Mutations in a minibinder against an Angiostrongylus costaricensis LRRCT domain-containing protein

The site on this LRRCT domain-containing protein from Angiostrongylus costaricensis posed a mixed chemical problem. A binder had to satisfy the backbone hydrogen bonds of an exposed strand and cover the neighbouring hydrophobic side chains, while accommodating the charged groups scattered among them. All structures and binding effects described here were computed, not measured.

Target sequence: MPDLRVLDLSNNEIVLKESDVDFLTHTPRLTQLYLRRAFTATINRTIQFDLMMRMFRRANLKYLEVLDLSYNFLQSVPYDLPCPFPSLTTLDLRQNFLKTLYVNSSCLSNIQFLDLSRNQFYSLTPSFRQLATMAQMDTYVLRNPFHCDCKSTDYISWVRNTNVIRDKHMLVCDRASPRDFVGTRLVEVPLQKLDCSINLFVMSSWNPSSYFVFPVFLLFIRFM

Starting binder, 64 residues: MVKIKLEFDEPEIELSSKGDFSSAMKVLSTLFERYSKRKSKVMTPEEAEQFKKKFDEMMKEEEK

In silico complex, binder last:
Amino acid sequence: MPDLRVLDLSNNEIVLKESDVDFLTHTPRLTQLYLRRAFTATINRTIQFDLMMRMFRRANLKYLEVLDLSYNFLQSVPYDLPCPFPSLTTLDLRQNFLKTLYVNSSCLSNIQFLDLSRNQFYSLTPSFRQLATMAQMDTYVLRNPFHCDCKSTDYISWVRNTNVIRDKHMLVCDRASPRDFVGTRLVEVPLQKLDCSINLFVMSSWNPSSYFVFPVFLLFIRFM
Amino acid sequence: MVKIKLEFDEPEIELSSKGDFSSAMKVLSTLFERYSKRKSKVMTPEEAEQFKKKFDEMMKEEEK
């Protein structure tokens, strides 16, 4: 099928088999591949994502510009995720469980747009900041649970000074120390006032009459 | 419910079926191979309708 340009497999309950690894070899001139909410029914996501990557590596879609993997419960991506797609300009990873992104920056030579919104980024790691700076792509990280404490100064300062985080003015502290800064925008939080106080009041959300039974009771909660 | 969208330069094909996705991928692989052998490399609206009709027929056979 050499004249197919767009393949949209979104909103399917895909369960890949070994026999499916050659599927994309039939569509060598694809420019857009949508796999939004495509792997939601699988019992073993590790096997499915390994098969997905084998399918990508087999096809080597050299004309692909858009890859949408949003809404797929991804906890990580392999280092070579973009490498089968040398023409890739747009990578959509919204609404997964990513805590960072670590991919081969040499494979992102044409990248223009990266959406990481609605993931599990508590911070922007040094390796991620290096990747984003080298790739010079428009990056979106809205609705990530950013932490703002004494360890956050470096990444928050970087966010304020970089030109690659396009939604930086909408980013907020999901957690903070001191807690007064929860909900404060990253571009506004007073970095000199951030601390690393122990948050002993996590247990105060329940009301025990015997609050002083803390060592044994805390251990019991940890096993729930 | 399987839903697949195929877009070419002019025509767009929407495929749907009650079958499972493994069956849909098998049928699509067969059709992709058949249509790769046609004289024209450009999908026309008439060929797109025939493609959809054939997909529906083959998916019914997979249900049996």
């Amino acid at each position: 099928m050499p004249d197919l340009r767009v393949l949209d497999l979104s909103n399917n309950e895909i369960v890949l088999k070994e026999s499916d690894v050659d599927f994309l070899t039939h569509t060598p001139r694809l420019t857009q591949l949508y796999l939004r909410r495509a792997f939601t029914a699988t019992i073993n996501r590790t096997i499915q994502f390994d098969l997905m990557m084998r399918m990508f590596r087999r096809a080597n879609l050299k004309y692909l510009e858009v890859l949408d993997l949003s809404y797929n419960f991804l906890q990580s991506v392999p280092y070579d995720l973009p490498c089968p797609f040398p023409s890739l300009t747009t990578l959509d990873l919204r609404q997964n469980f990513l805590k960072t992104l670590y991919v081969n920056s040499s494979c992102l030579s044409n990248i223009q747009f990266l959406d990481l919104s609605r993931n599990q980024f508590y911070s922007l790691t040094p390796s991620f900041r290096q990747l984003a700076t080298m790739a010079q792509m428009d990056t979106y990280v809205l609705r990530n649970p950013f932490h703002c404490d004494c360890k956050s100064t470096d990444y928050i300062s970087w966010v304020r000074n970089t030109n690659v985080i396009r939604d930086k003015h909408m980013l907020v502290c999901d957690r903070a120390s001191p807690r007064d800064f929860v909900g404060t925008r990253l571009v506004e939080v007073p970095l000199q006032k951030l601390d690393c106080s122990i948050n002993l009041f996590v247990m105060s959300s329940w009301n025990p009459s015997s609050y002083f039974v803390f060592p044994v009771f805390l251990l019991f909660i940890r096993f729930m | 419910m399987v839903k697949i969208k195929l877009e070419f330069d002019e025509p767009e094909i929407e495929l749907s079926s009650k079958g499972d996705f493994s069956s849909a991928m098998k049928v699509l692989s067969t059709l992709f191979e058949r249509y790769s052998k046609r004289k024209s490399k450009v999908m026309t609206p008439e060929e797109a309708e025939q493609f959809k009709k054939k997909f529906d027929e083959m998916m019914k056979e997979e249900e049996k």

In the starting model, the binder's first strand paired with the target's backbone at R5, V6 and D8. Its first helix lay across target F23 and H26, and several aromatic side chains gathered around target M1. Each design was made from, and compared with, the best so far, called the baseline. Mutations always refer to the binder.

1. S29Y with K41Y greatly impaired predicted binding. In the first helix, S29 had only grazed target F23 and H26, whereas tyrosine pressed against both, reached target D22 and hydrogen-bonded to H26. Loop position 41 stayed at the fringe of target P2 and D3. The added contacts did not explain the loss, and neither mutation could be blamed separately.

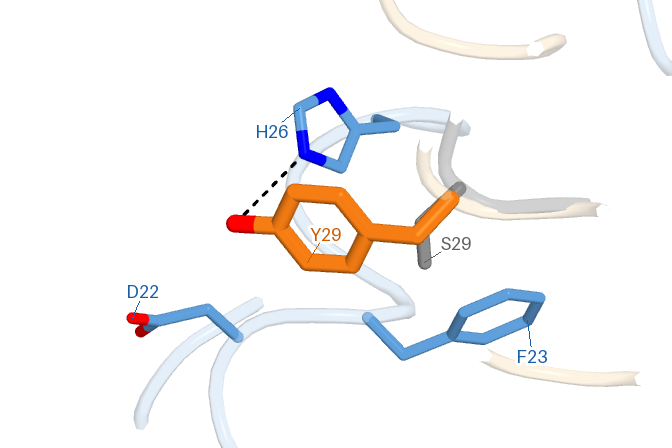
S29Y beside target D22, F23 and H26, with the old side chain gray, the new one orange and target residues blue, as in all the close-ups. In every panel, a dashed line is a polar contact in that particular model; only those that persist from model to model count as bonds in the text.

2. Variant F8I with K41A behaved as a far poorer binder in the prediction. Just past the first strand, isoleucine touched the same target M1, D3 and L4 as F8 had. A41 lost lysine's slight contact with target P2, and binder M43 lost its backbone hydrogen bond to target D3. The smaller, branched isoleucine may have filled the space less well, although it was not tested alone.

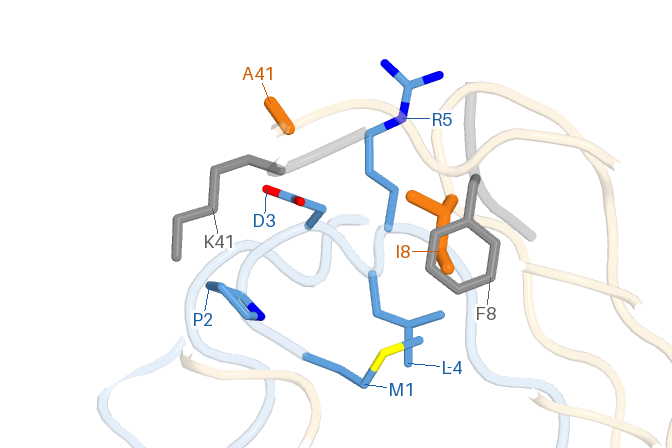
F8I and K41A with target M1, P2, D3, L4 and R5.

3. With E7K in the binder, predicted binding stayed about level. Lysine kept the backbone hydrogen bonds to target R5 and V6 and still rested against V6, which suggested that this strand position worked mainly through its main chain. Elsewhere, binder D20 gained a salt bridge to target K17, while binder R38 and M43 lost their polar links to target D3. The mutation was not kept.

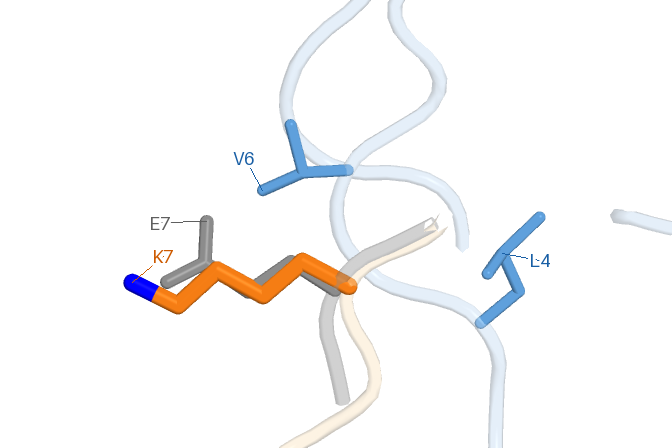
E7K next to target L4 and V6.

4. Once K3R and E62L were introduced, the binder became weaker in the model. Arginine preserved the backbone hydrogen bond from strand position 3 to target N12, and position 62, in the second helix, had no lasting target contact either way. Binder S22 gained a hydrogen bond to target D20, but R38 and M43 let go of target D3. Those links had also broken in design 3 without a net penalty, so the cause remained unclear.

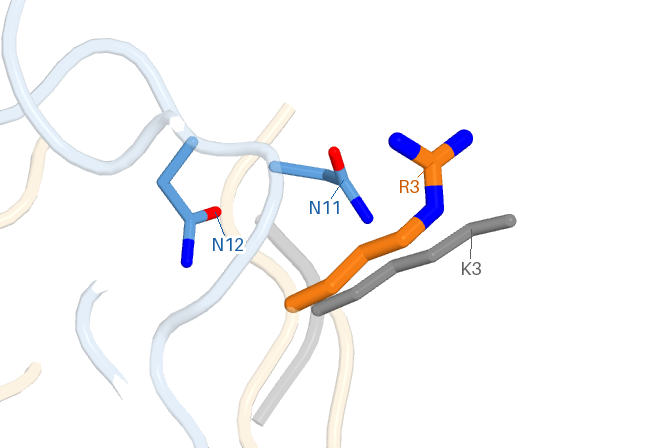
K3R near target N11 and N12.

5. L6Y with F8Y sharply reduced predicted binding, and the complex could no longer be modelled reliably. Binder L6 had lain against target L4, and F8 against target M1, D3 and L4. Two tyrosines brought extra bulk and hydroxyl groups to this largely nonpolar patch. Crowding or unsatisfied hydroxyls were plausible causes, but there was no trustworthy structure to check.

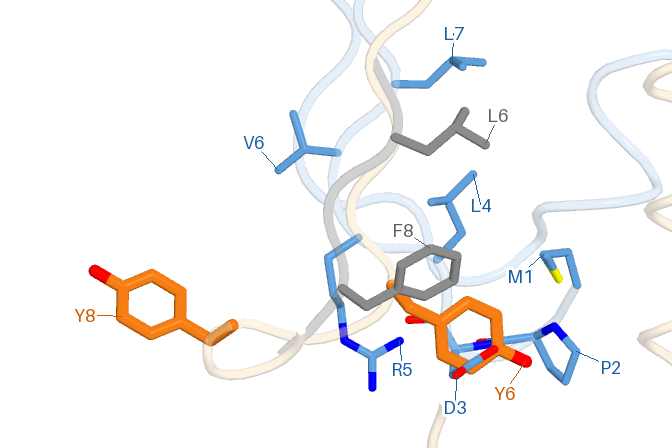
L6Y and F8Y laid onto the earlier design's pose, beside target residues M1 through L7.

6. Variant M43L was predicted to be a weaker binder. The loop methionine had contacted target M1 and made a backbone hydrogen bond to target D3; leucine gave up both and sat against target P2. Binder F8 and Y35 also lost contact with target M1. This single mutation suggested that an unbranched, flexible side chain helped organize the cluster around M1.

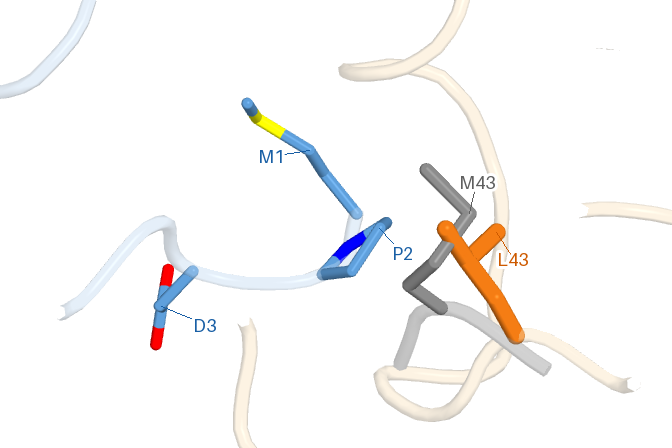
M43L with target M1, P2 and D3.

7. When I4F and V42I were made, computed binding went down. On the first strand, phenylalanine met target L9 just as isoleucine had, and loop position 42 still only brushed target D3. The larger side chains gained no new partners, and the contacts offered no clear reason for the decline.

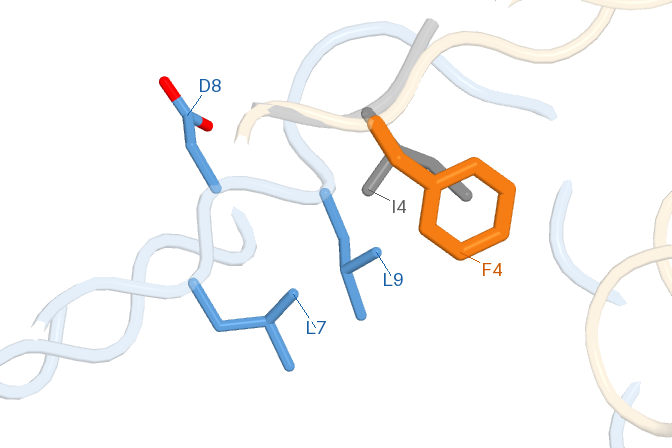
I4F alongside target L7, D8 and L9.

8. Once V2S and S22Y were introduced, the binder was predicted to be much weaker, with no dependable bound arrangement. Strand residue V2 had been marginally in touch with target N12, and helix residue S22 with target V15 and K17. Serine might have destabilized the strand, or tyrosine might have been too large for the helix position; the pair could not distinguish these possibilities.

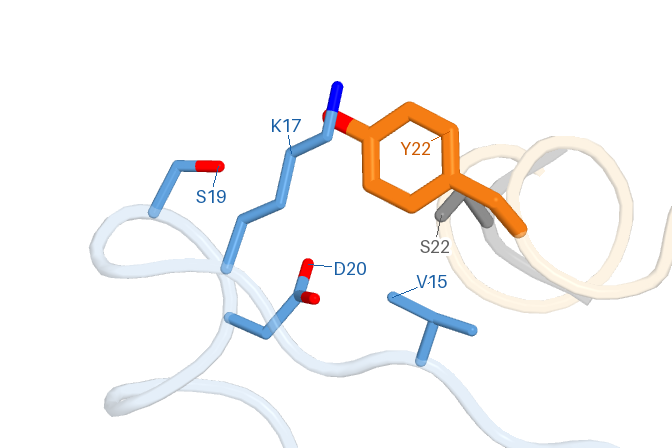
S22Y near target V15, K17, S19 and D20.

9. F51H severely impaired modelled binding and left the binder's placement uncertain. F51 had reached from the second helix to target M1. Histidine is smaller and more polar, so it probably made a poor partner for the methionine and may also have loosened the binder's own core.

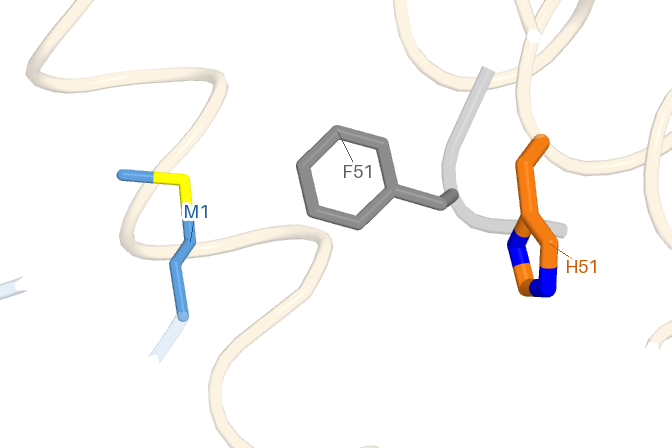
F51H and target M1.

10. Variant I4V with L28W behaved as a badly compromised binder in the calculation, which yielded no credible complex. I4 had contacted target L9, and L28, in the first helix, had contacted target F23. Valine shortened one hydrophobic side chain while tryptophan greatly enlarged the other. Either could have spoiled a close fit.

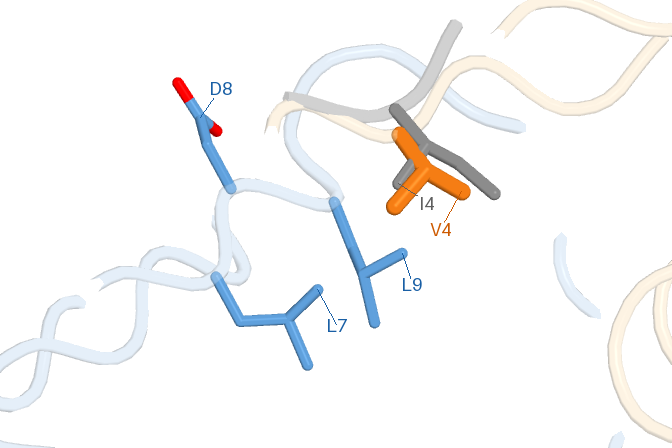
I4V beside target L7, D8 and L9.

11. With V2I and M25L, predicted binding went up, and this design became the baseline. I2 remained at the margin of target N12, and L25, in the first helix, kept methionine's contacts with target D20 and F23. Binder F32 lost contact with target L4. No new partner accounted for the gain. Leucine may have presented a less flexible surface to F23, or isoleucine may have steadied the strand.

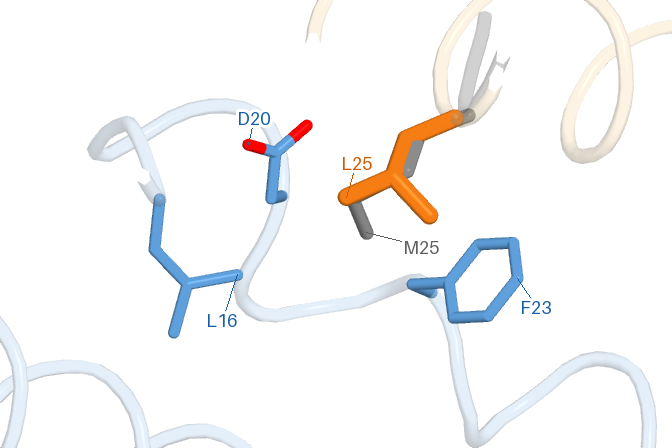
M25L with target L16, D20 and F23.

12. Once S22D and V42R were introduced, the binder became far weaker by prediction. S22 had rested against target K17. Aspartate added a salt bridge to that lysine but also sat close to the negatively charged target D20. R42 traded a faint contact with target D3 for one with P2, and binder D9 came near target D3, another like-charge pairing. Repulsion may have outweighed the salt bridge, and both mutations were dropped.

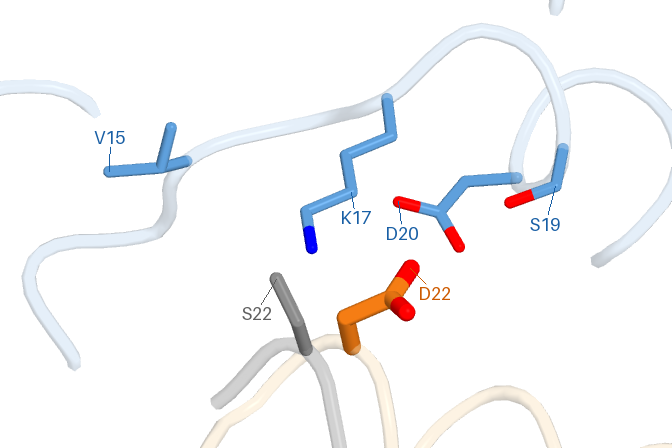
S22D among target V15, K17, S19 and D20.

13. Y35F with K41G improved predicted binding, and both joined the baseline. In the first helix, phenylalanine kept tyrosine's contact with target M1. K41 had by then been lying against target P2, whereas glycine only skimmed target D3. Removing the hydroxyl may have suited the nonpolar surroundings of M1, and glycine may have allowed a loop conformation less accessible to lysine, tyrosine or alanine. Their separate contributions were unknown.

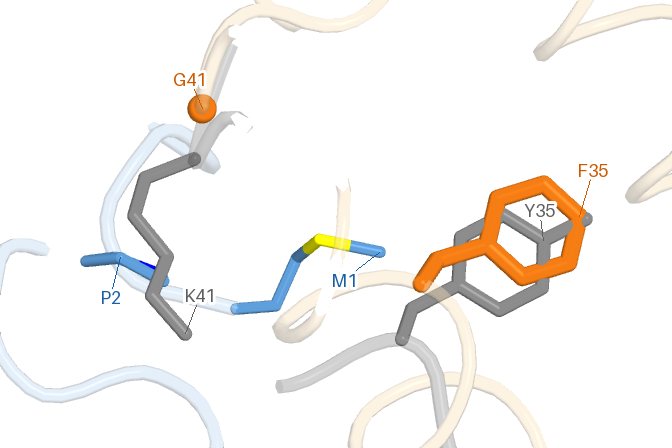
K41G and Y35F near target M1 and P2.

14. Variant S29V behaved as an improved binder in the model and was carried forward. Serine had contacted target H26 in this baseline; valine engaged both F23 and H26, although binder F32 and E33 lost contact with H26. A compact nonpolar group seemed to suit these two rings. The tyrosine of design 1 may have been too large, though its accompanying mutation clouded that comparison.

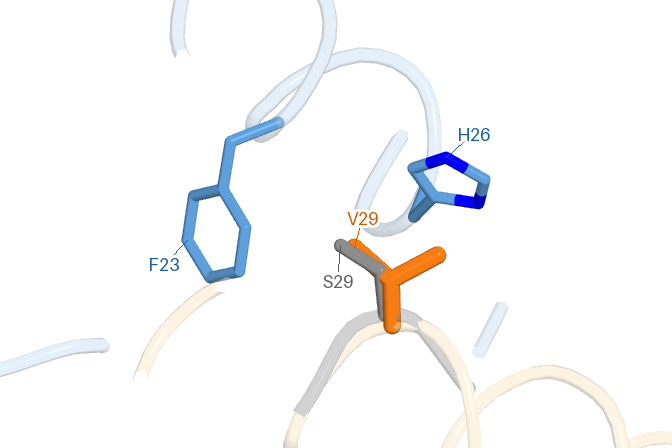
S29V against target F23 and H26.

15. When D9P and V42I were made, predicted binding fell, and the baseline was retained. Loop residue D9 had formed a salt bridge with target R5, which proline could only lean against. I42 lost valine's slight contact with target D3. Binder F8 also lost contact with target D3, and both F35 and S36 came away from target M1. The missing charge pair and a stiffer loop were plausible causes, but V42I had also appeared in the weaker design 7.

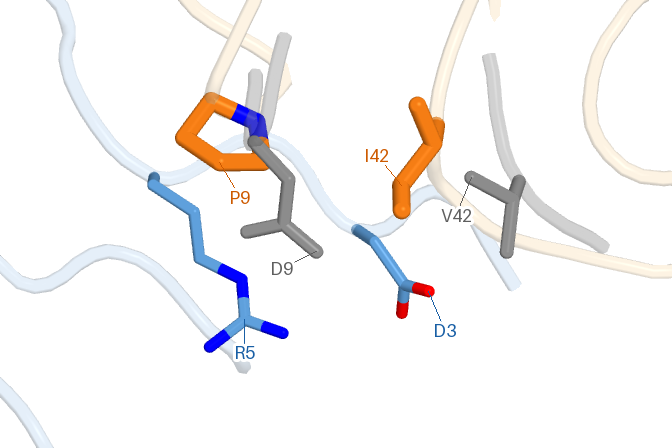
D9P and V42I with target D3 and R5.

The best design overall was design 14, carrying V2I, M25L, S29V, Y35F and K41G. It was predicted to bind far better than the starting binder, and its interface was modelled with confidence.

Final binder: MIKIKLEFDEPEIELSSKGDFSSALKVLVTLFERFSKRKSGVMTPEEAEQFKKKFDEMMKEEEK

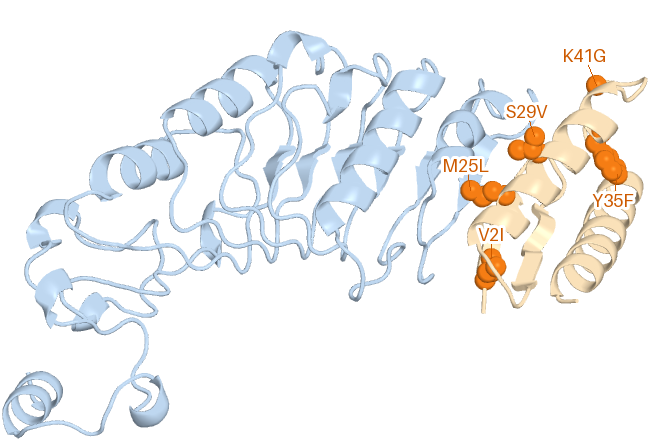
The whole final complex, with the target pale blue, the binder pale orange and the side chains that differ from the start shown as orange spheres.

For this target, the predictions favored a binder strand that paired through its backbone at positions 5 and 7 with target R5, V6 and D8, with aliphatic I4 and L6 covering target L9 and L4. Position 7 tolerated either charge. They favored phenylalanines around target M1, at binder positions 8, 32, 35 and 51, with methionine at 43 and glycine at 41 in the nearby loop. Target F23 was best served by the moderately sized aliphatic L25, L28 and V29, while binder F21 covered target L9 and I14. At the edges, the best model paired binder D9, D20 and R38 with target R5, K17 and D3, respectively, and a small, neutral S22 hydrogen-bonded to target D20.

The predictions argued most directly against a polar ring at binder position 51 and leucine at 43. On the less certain evidence of paired mutations, they also disfavored resizing I4, larger aromatics at 6, 8, 22, 28 or 29, an acid beside target D20, proline at 9 and larger residues at 42. Additional contacts alone were a poor guide, as the predicted gains came from small substitutions that largely preserved the existing interface.